The target was the 30S ribosomal protein S24e from Candidatus Pacearchaeota, a component of the small ribosomal subunit. The binder was an antibody Fv, its heavy chain (HC) and light chain (LC) each numbered sequentially.

Target sequence: MNIEREFRNNLLKRKEIELEVESESNSGYEGIRKIIVEKFGSDGSLVVVKKLAGNFGSNKFHASVFIYDSQEAIGKTEIKKKEKKK

Starting design: VH: QVQLLESGGKLVKPGGSLRLSCAASGFDFDLFKMIWIRQAPGKGLEWISYISPSGKKIIYADSLMGRFTISRDNAKNSLYLQMNSLRTEDTAVYYCARLSVVFPSDSSKHYYIAHWGQGTLVTVSS VL: DIVMTQSPLSLPVTPGEPASISCRSSQSVVDSNGYSFLEWYLQKPGQSPQLLIYLVSKRDSGVPDRFSGSGSGTDFTLKISRVEAEDAGVYYCMQSLQYPYTFGGGTKVEIK

In silico complex, binder last:
Amino acid sequence: MNIEREFRNNLLKRKEIELEVESESNSGYEGIRKIIVEKFGSDGSLVVVKKLAGNFGSNKFHASVFIYDSQEAIGKTEIKKKEKKK
Amino acid sequence: QVQLLESGGKLVKPGGSLRLSCAASGFDFDLFKMIWIRQAPGKGLEWISYISPSGKKIIYADSLMGRFTISRDNAKNSLYLQMNSLRTEDTAVYYCARLSVVFPSDSSKHYYIAHWGQGTLVTVSS
Amino acid sequence: DIVMTQSPLSLPVTPGEPASISCRSSQSVVDSNGYSFLEWYLQKPGQSPQLLIYLVSKRDSGVPDRFSGSGSGTDFTLKISRVEAEDAGVYYCMQSLQYPYTFGGGTKVEIK
């Protein structure tokens, strides 16, 4: 895992992380959340994985992740998805 | 909007068993720590049990160890409390609650009770 | 266990007047970085508790600014600058530094 960018957004009370992971370490969005929690010592409920994409011609994946400071901060910013009807 | 709804409280005799349920909606249940708290009639609040998001870490109040079992089913967005060997002193309204988290600094992590259910009454009486 | 002690046990208040509730912990509720882990809850008659204040002084969303919290270490205060009829109920402090989370015995605020 390699941190490509780390930016502190004080207005939105979050860290914005760009990282690269090996394909065998990529367990989807949940796997990236776990890696971020372990690396930064955050809480899974404060981590939002915005993007997870494969790199062309590589066994590596790129992820864009936000780490919020609080439940209040995440609630003010993130759009909540509708629950599935089932 | 976070919603928590307890059910299953009723009158039981001492020595009996009862299972409480808590239905959760309006948030990603499997990402949150959950707890049970109780309040005896006319009395204060007592924390009784904690369960981690995955269900792998569980903590009980010392006085309840061995009689109560907390569990969760993340596929059903549900929290449970199995109560065995009930005593009259277990008579209370039982609340489920969700912990919220804040980082006042990078090295300081704080969990607190932000959302409570409506409560369900358990009465243990002959 | 950390014992939380509230005073007074009962607080009759005339609407529009200030109210003050004290909470003392049996040991420090401060983390290694100097933050006191102390919350305040209101339980209105017939309702479940609701969060008012977390981290000593931070108001939860929607809580009026007439509620303010202060203190550090072992001594904490909740103040209501001008009590309204809807503020009636039982107020609890809680430490959230360590399990078990423990509550004060409650302060019943009554409107006279």

The site centred on two target loop segments, Ser42 to Leu46 and Asp69 to Ser70, with helical Arg33 and Gln71 alongside. The starting design reached it mainly through HC CDR-H1 and CDR-H3. All structures and binding effects here were computed rather than measured.

## HC Phe103Lys

HC Phe103, in CDR-H3, lay against target Ser42 and Leu46 and shared a backbone hydrogen bond with Asp69. With Phe103Lys, the modelled complex seemed more tightly bound, and the mutant became the running best. Lysine kept those contacts and hydrogen-bonded to the target Gly41 backbone, while HC Lys109 engaged target Ser42. These gains may have outweighed lost contacts with target Gln71 and between LC Tyr54 and target Glu72.

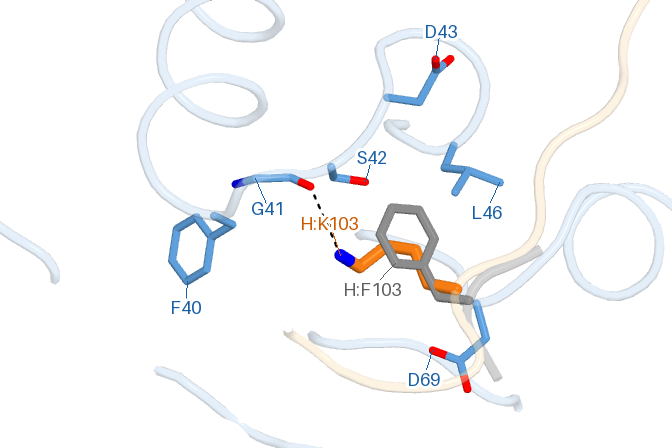
HC Phe103Lys, old side chain gray and new orange, with target Gly41, Ser42, Leu46 and Asp69 in blue. In every panel, a dashed line is a polar contact in that particular model; the text counts only contacts that most of the models share.

## HC Lys33Arg

HC Lys33, in CDR-H1, only grazed target Asp43. Predicted binding after Lys33Arg was reduced, and the mutation was set aside. Arginine formed a salt bridge with Asp43, so the contacts did not explain the loss.

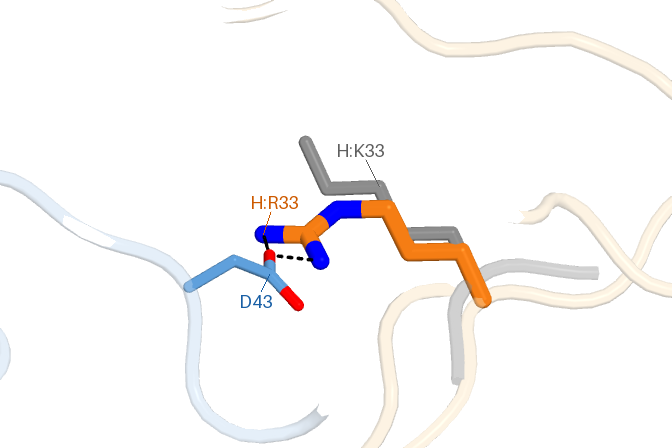
HC Lys33Arg beside target Asp43.

## HC Phe32Leu

HC Phe32, in CDR-H1, rested on target Ser45 and Gln71. Phe32Leu was worth a look, because it greatly impaired predicted binding. Leucine kept Ser45 but lost Gln71, and HC Lys109 stopped packing against target Ser42. The smaller side chain probably could not fill the ring's space.

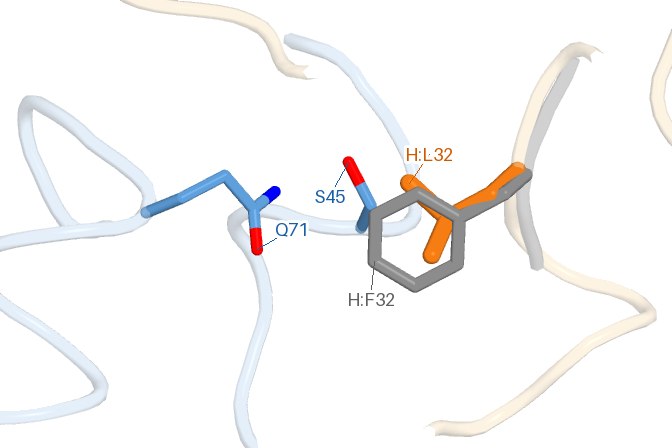
HC Phe32Leu with target Ser45 and Gln71.

## HC Ser100Asn

HC Ser100, in CDR-H3, scarcely reached target Gln71. The predicted outcome for Ser100Asn was a gain of affinity, and it joined Lys103 in the running best. Asparagine settled against Gln71, its longer polar side chain plausibly closing a small gap.

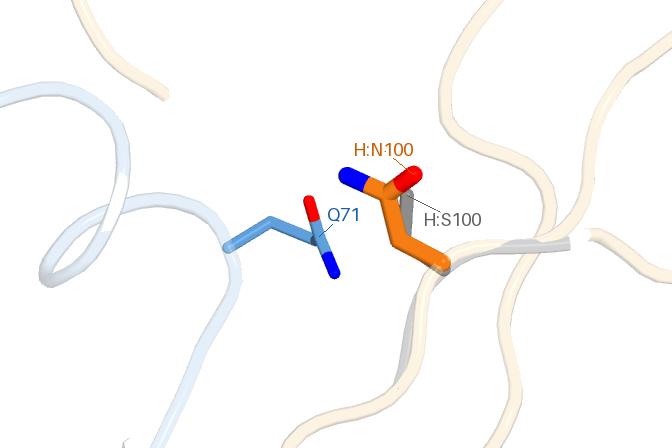
HC Ser100Asn beside target Gln71.

## HC Lys103Arg

HC Lys103 now contacted target Ser42, Leu46 and the Asp69 backbone. Lys103Arg seemed to leave computed affinity about intact, so lysine stayed. Arginine preserved those contacts and added a hydrogen bond to the target Phe40 backbone, apparently with little net benefit.

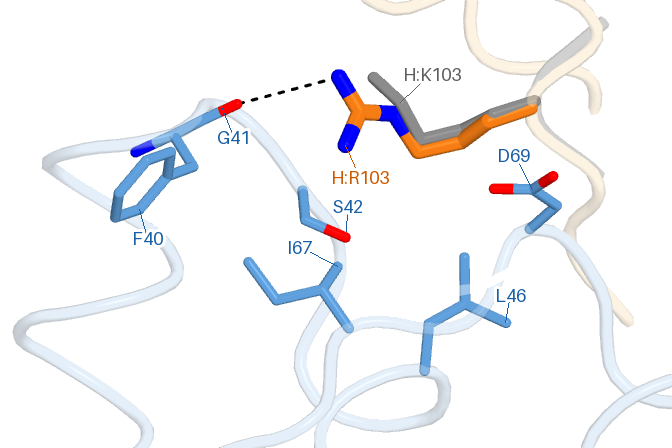
HC Lys103Arg with target Phe40, Ser42, Leu46 and Asp69.

## HC Phe32Leu and Asn100Arg

HC Phe32 and Asn100 both leaned on target Gln71, and Phe32 also on Ser45. Checked in silico, Phe32Leu with Asn100Arg looked like a major downgrade. No reliable binding arrangement emerged. Phe32Leu had already done badly alone, but arginine's share could not be separated.

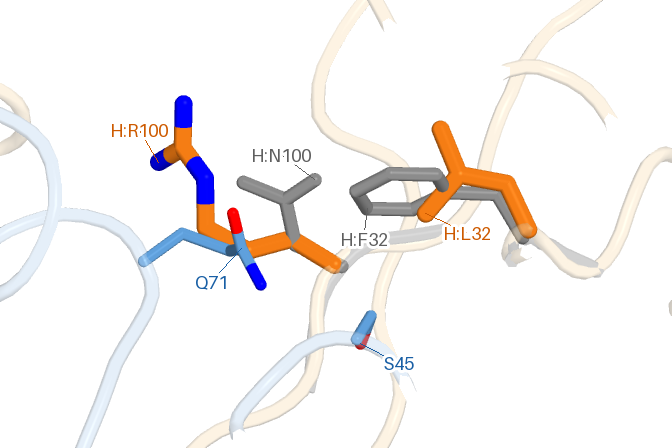
HC Phe32Leu and Asn100Arg laid onto the earlier pose, with target Ser45 and Gln71.

## HC Lys33Arg and Lys103Phe

HC Lys33 had no lasting target contact, while HC Lys103 met target Ser42, Leu46 and the Asp69 backbone. With Lys33Arg and the reversion Lys103Phe, the modelled complex seemed more tightly bound. This mutant, still carrying Asn100, became the running best.

The pose shifted. HC Arg33 hydrogen-bonded to the backbone of target Gly41 and Ser42, and HC Phe103 added packing against target Asp69 to lysine's contacts. HC Asp28 and Asp30 formed salt bridges with target Arg33 and Lys34, respectively, although Asp28 also approached the like-charged target Glu30. HC Phe32 and Asn100 left target Gln71, and HC Leu31 left target Ser45. Since each mutation went against an earlier single-mutant result, the benefit probably depended on their combination, on Asn100, or on both.

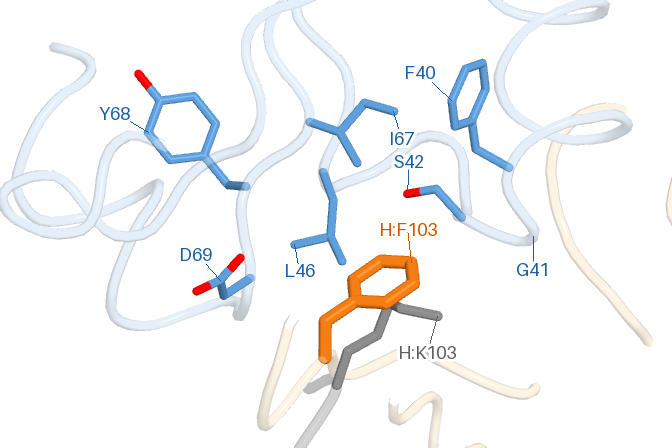
HC Lys103Phe with target Ser42, Leu46 and Asp69.

## HC Ser54Tyr and Val102Thr

HC Ser54, in CDR-H2, brushed target Glu38, and HC Val102, in CDR-H3, sat against target Ser70. Predicted binding after Ser54Tyr and Val102Thr was sharply reduced. The antibody could not be placed with confidence. Tyrosine's bulk or threonine's polarity may have been responsible, but neither was tested alone.

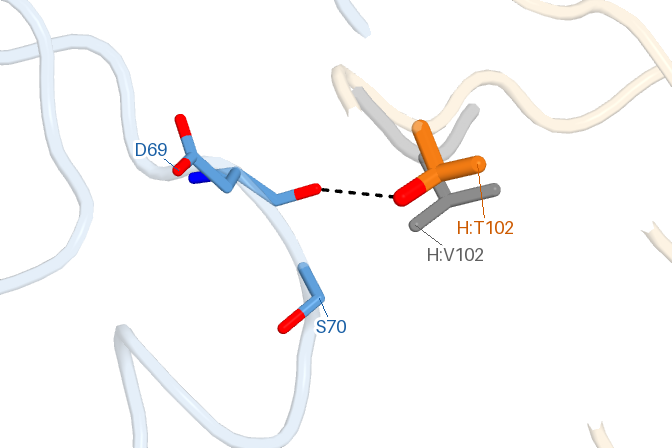
HC Val102Thr with target Asp69 and Ser70.

## HC Phe32Gly and Phe103Asp

HC Phe32 covered target Asp43, Gly44 and Ser45, and HC Phe103 covered Ser42, Leu46 and Asp69. Phe32Gly with Phe103Asp was notable for severely impairing predicted binding. The pose was uncertain. Removing both rings probably stripped away packing, and aspartate may have been repelled by target Asp69.

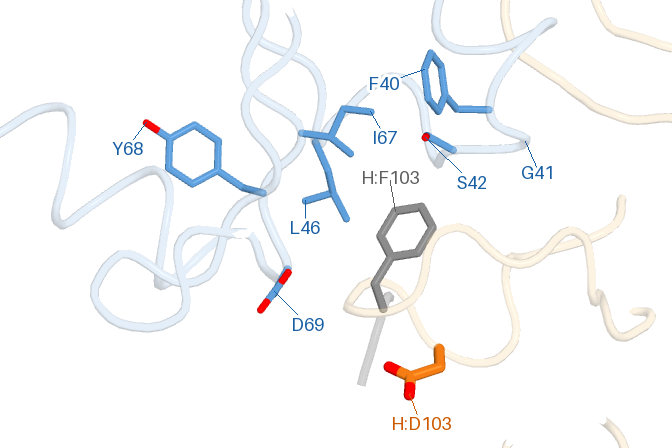
HC Phe103Asp with target Ser42, Leu46 and Asp69.

## HC Tyr111Ile

HC Tyr111, in CDR-H3, made only glancing contact with target Gly41. The predicted outcome for Tyr111Ile was a loss of affinity. Isoleucine held no consistent contact. So little was lost directly that the tyrosine may instead have helped shape its loop.

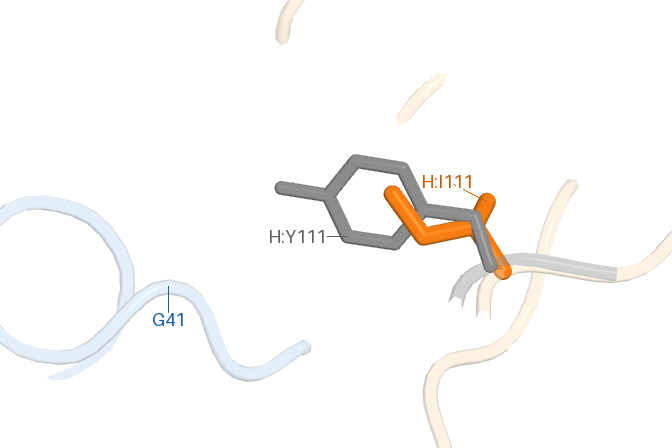
HC Tyr111Ile with target Gly41.

## HC Leu31Asp and Val101Lys

HC Leu31, in CDR-H1, nestled among target Arg33, Lys34, Val37 and Gly44, while HC Val101, in CDR-H3, lay on target Ser42 and Asp43. Both also made backbone hydrogen bonds. Leu31Asp with Val101Lys seemed to diminish computed affinity greatly. No dependable pose was found. Burying charge at either closely packed position could have been costly.

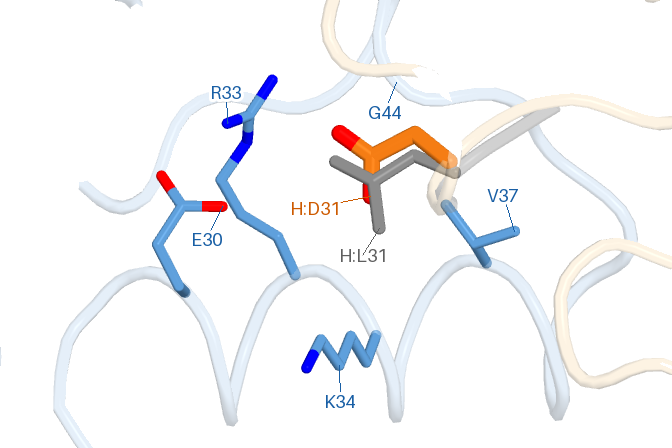
HC Leu31Asp laid onto the earlier pose, with target Arg33, Lys34, Val37 and Gly44.

## HC Lys109Arg

HC Lys109, in CDR-H3, rested on target Gly41. Checked in silico, Lys109Arg looked like a wash and was not kept. Arginine made the same contact, suggesting that either long, basic side chain served.

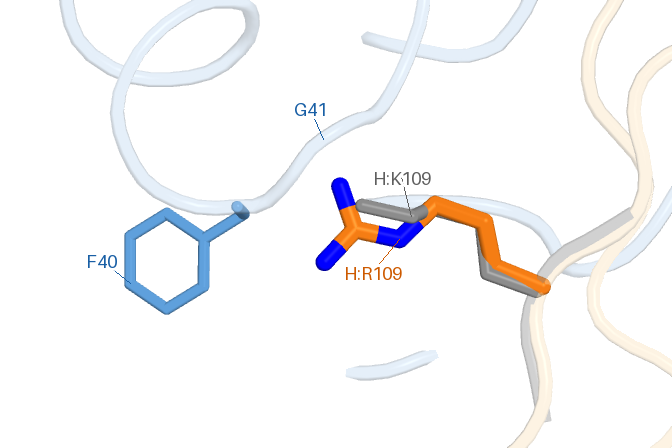
HC Lys109Arg with target Phe40 and Gly41.

## HC Asp30Trp

HC Asp30, in CDR-H1, formed a salt bridge with target Lys34. With Asp30Trp, the modelled complex seemed about as tightly bound, and aspartate stayed. Tryptophan lay against target Glu30, perhaps making up for the lost bridge.

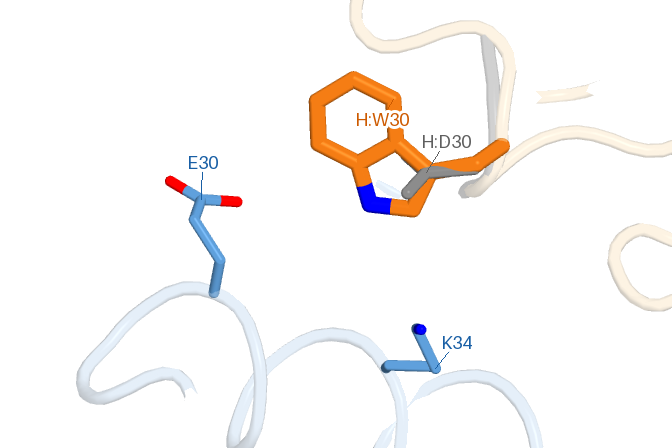
HC Asp30Trp with target Glu30 and Lys34.

## HC Leu31Tyr and Phe103Arg

HC Leu31 touched target Arg33, Lys34, Val37 and Gly44, and HC Phe103 touched Ser42, Leu46 and Asp69. Predicted binding after Leu31Tyr and Phe103Arg was much reduced. Tyrosine hydrogen-bonded to target Glu30 and Arg33, arginine to the target Phe40 backbone, and salt bridges appeared elsewhere. However, packing on target Lys34, Val37, Ser42 and Leu46 was lost at the mutated positions, as was the HC Asp28 salt bridge. The new polar contacts apparently could not compensate, though neither mutation could be singled out.

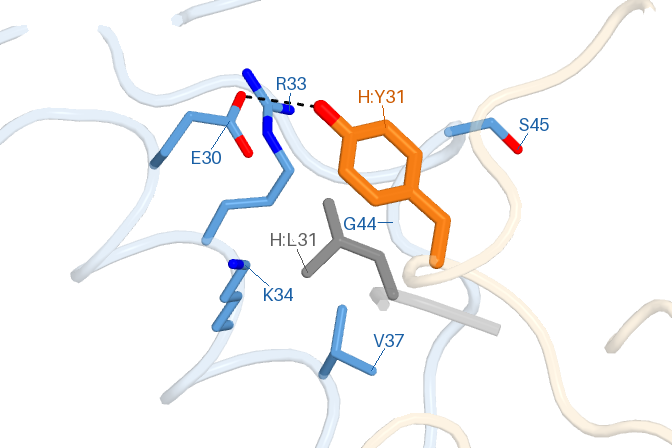
HC Leu31Tyr with target Glu30, Arg33, Lys34, Val37 and Gly44.

## HC Leu31Pro and Asp106Asn

Besides its packing, HC Leu31 shared a backbone hydrogen bond with target Gly44, and HC Asp106, in CDR-H3, formed a salt bridge with target Arg8. Leu31Pro with Asp106Asn merited attention because it heavily impaired predicted binding. In a different pose, proline touched target Arg33, Gly44 and Ser45, and asparagine found no stable partner. Proline's missing backbone NH and the lost charge may both have mattered.

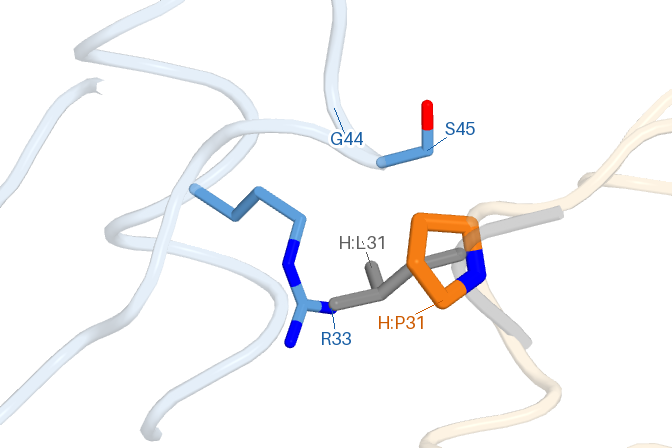
HC Leu31Pro, the old binder laid onto the new pose, with target Arg33, Gly44 and Ser45.

## HC Val101Gln

HC Val101 pressed against target Ser42 and Asp43, its backbone hydrogen-bonding to the latter. The predicted outcome for Val101Gln was a large loss of affinity. Glutamine still touched both and reached target Leu46, but the pose shifted. Despite other new contacts, HC Asp28 and Asp30 lost their salt bridges. The longer side chain may have pushed the antibody out of position.

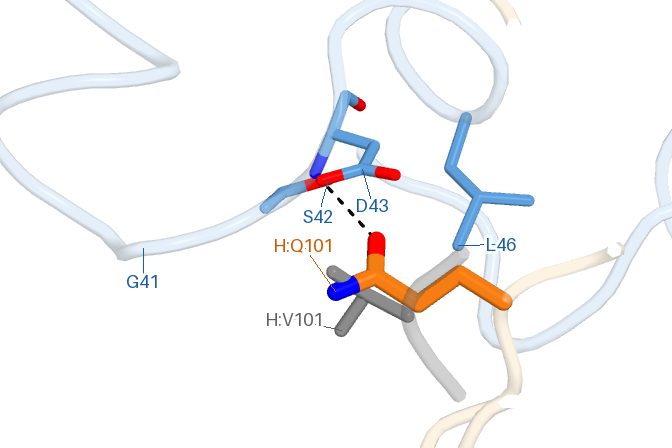
HC Val101Gln with target Ser42, Asp43 and Leu46.

## HC Arg33Val

HC Arg33 hydrogen-bonded to the backbone of target Gly41 and Ser42. Arg33Val seemed to diminish computed affinity sharply. Valine made no persistent contact, the pose shifted, and the HC Asp28 and Asp30 salt bridges disappeared. In this background, arginine probably anchored the pose.

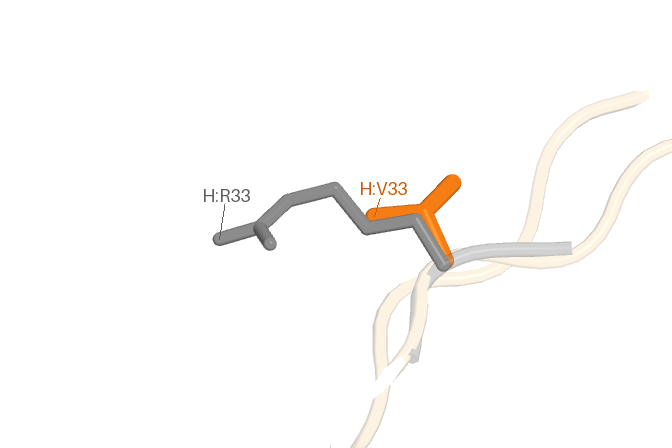
HC Arg33Val, the old binder laid onto the new pose, with no target residue near enough to draw.

## The final design

The overall best came from the HC Lys33Arg and Lys103Phe mutant. It differed from the start only by HC Lys33Arg and Ser100Asn, and was predicted to bind far better.

Final design: VH: QVQLLESGGKLVKPGGSLRLSCAASGFDFDLFRMIWIRQAPGKGLEWISYISPSGKKIIYADSLMGRFTISRDNAKNSLYLQMNSLRTEDTAVYYCARLNVVFPSDSSKHYYIAHWGQGTLVTVSS VL: DIVMTQSPLSLPVTPGEPASISCRSSQSVVDSNGYSFLEWYLQKPGQSPQLLIYLVSKRDSGVPDRFSGSGSGTDFTLKISRVEAEDAGVYYCMQSLQYPYTFGGGTKVEIK

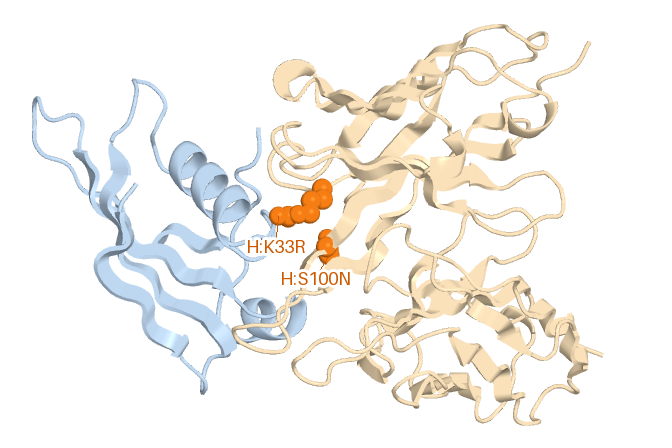
The final complex, target pale blue and binder pale orange, with the HC Lys33Arg and Ser100Asn side chains as orange spheres.

The predictions favored a binder that gripped the target's Gly41 to Leu46 loop through close packing and backbone hydrogen bonds. That meant aliphatic HC Leu31 against the adjoining helix, aromatic HC Phe32, compact HC Val101, and the long hydrogen-bond donor HC Arg33 in company with Phe103. They also favored keeping HC Tyr111 and, in the earlier pose at least, Asn100.

At the rim, acidic HC Asp28, Asp30 and Asp106 met basic target residues, although HC position 30 also accepted tryptophan, and position 109 took either lysine or arginine. The predictions argued against shrinking HC positions 32 or 33, lengthening 101, or combining mutations that traded hydrophobic packing for charge or polar contacts.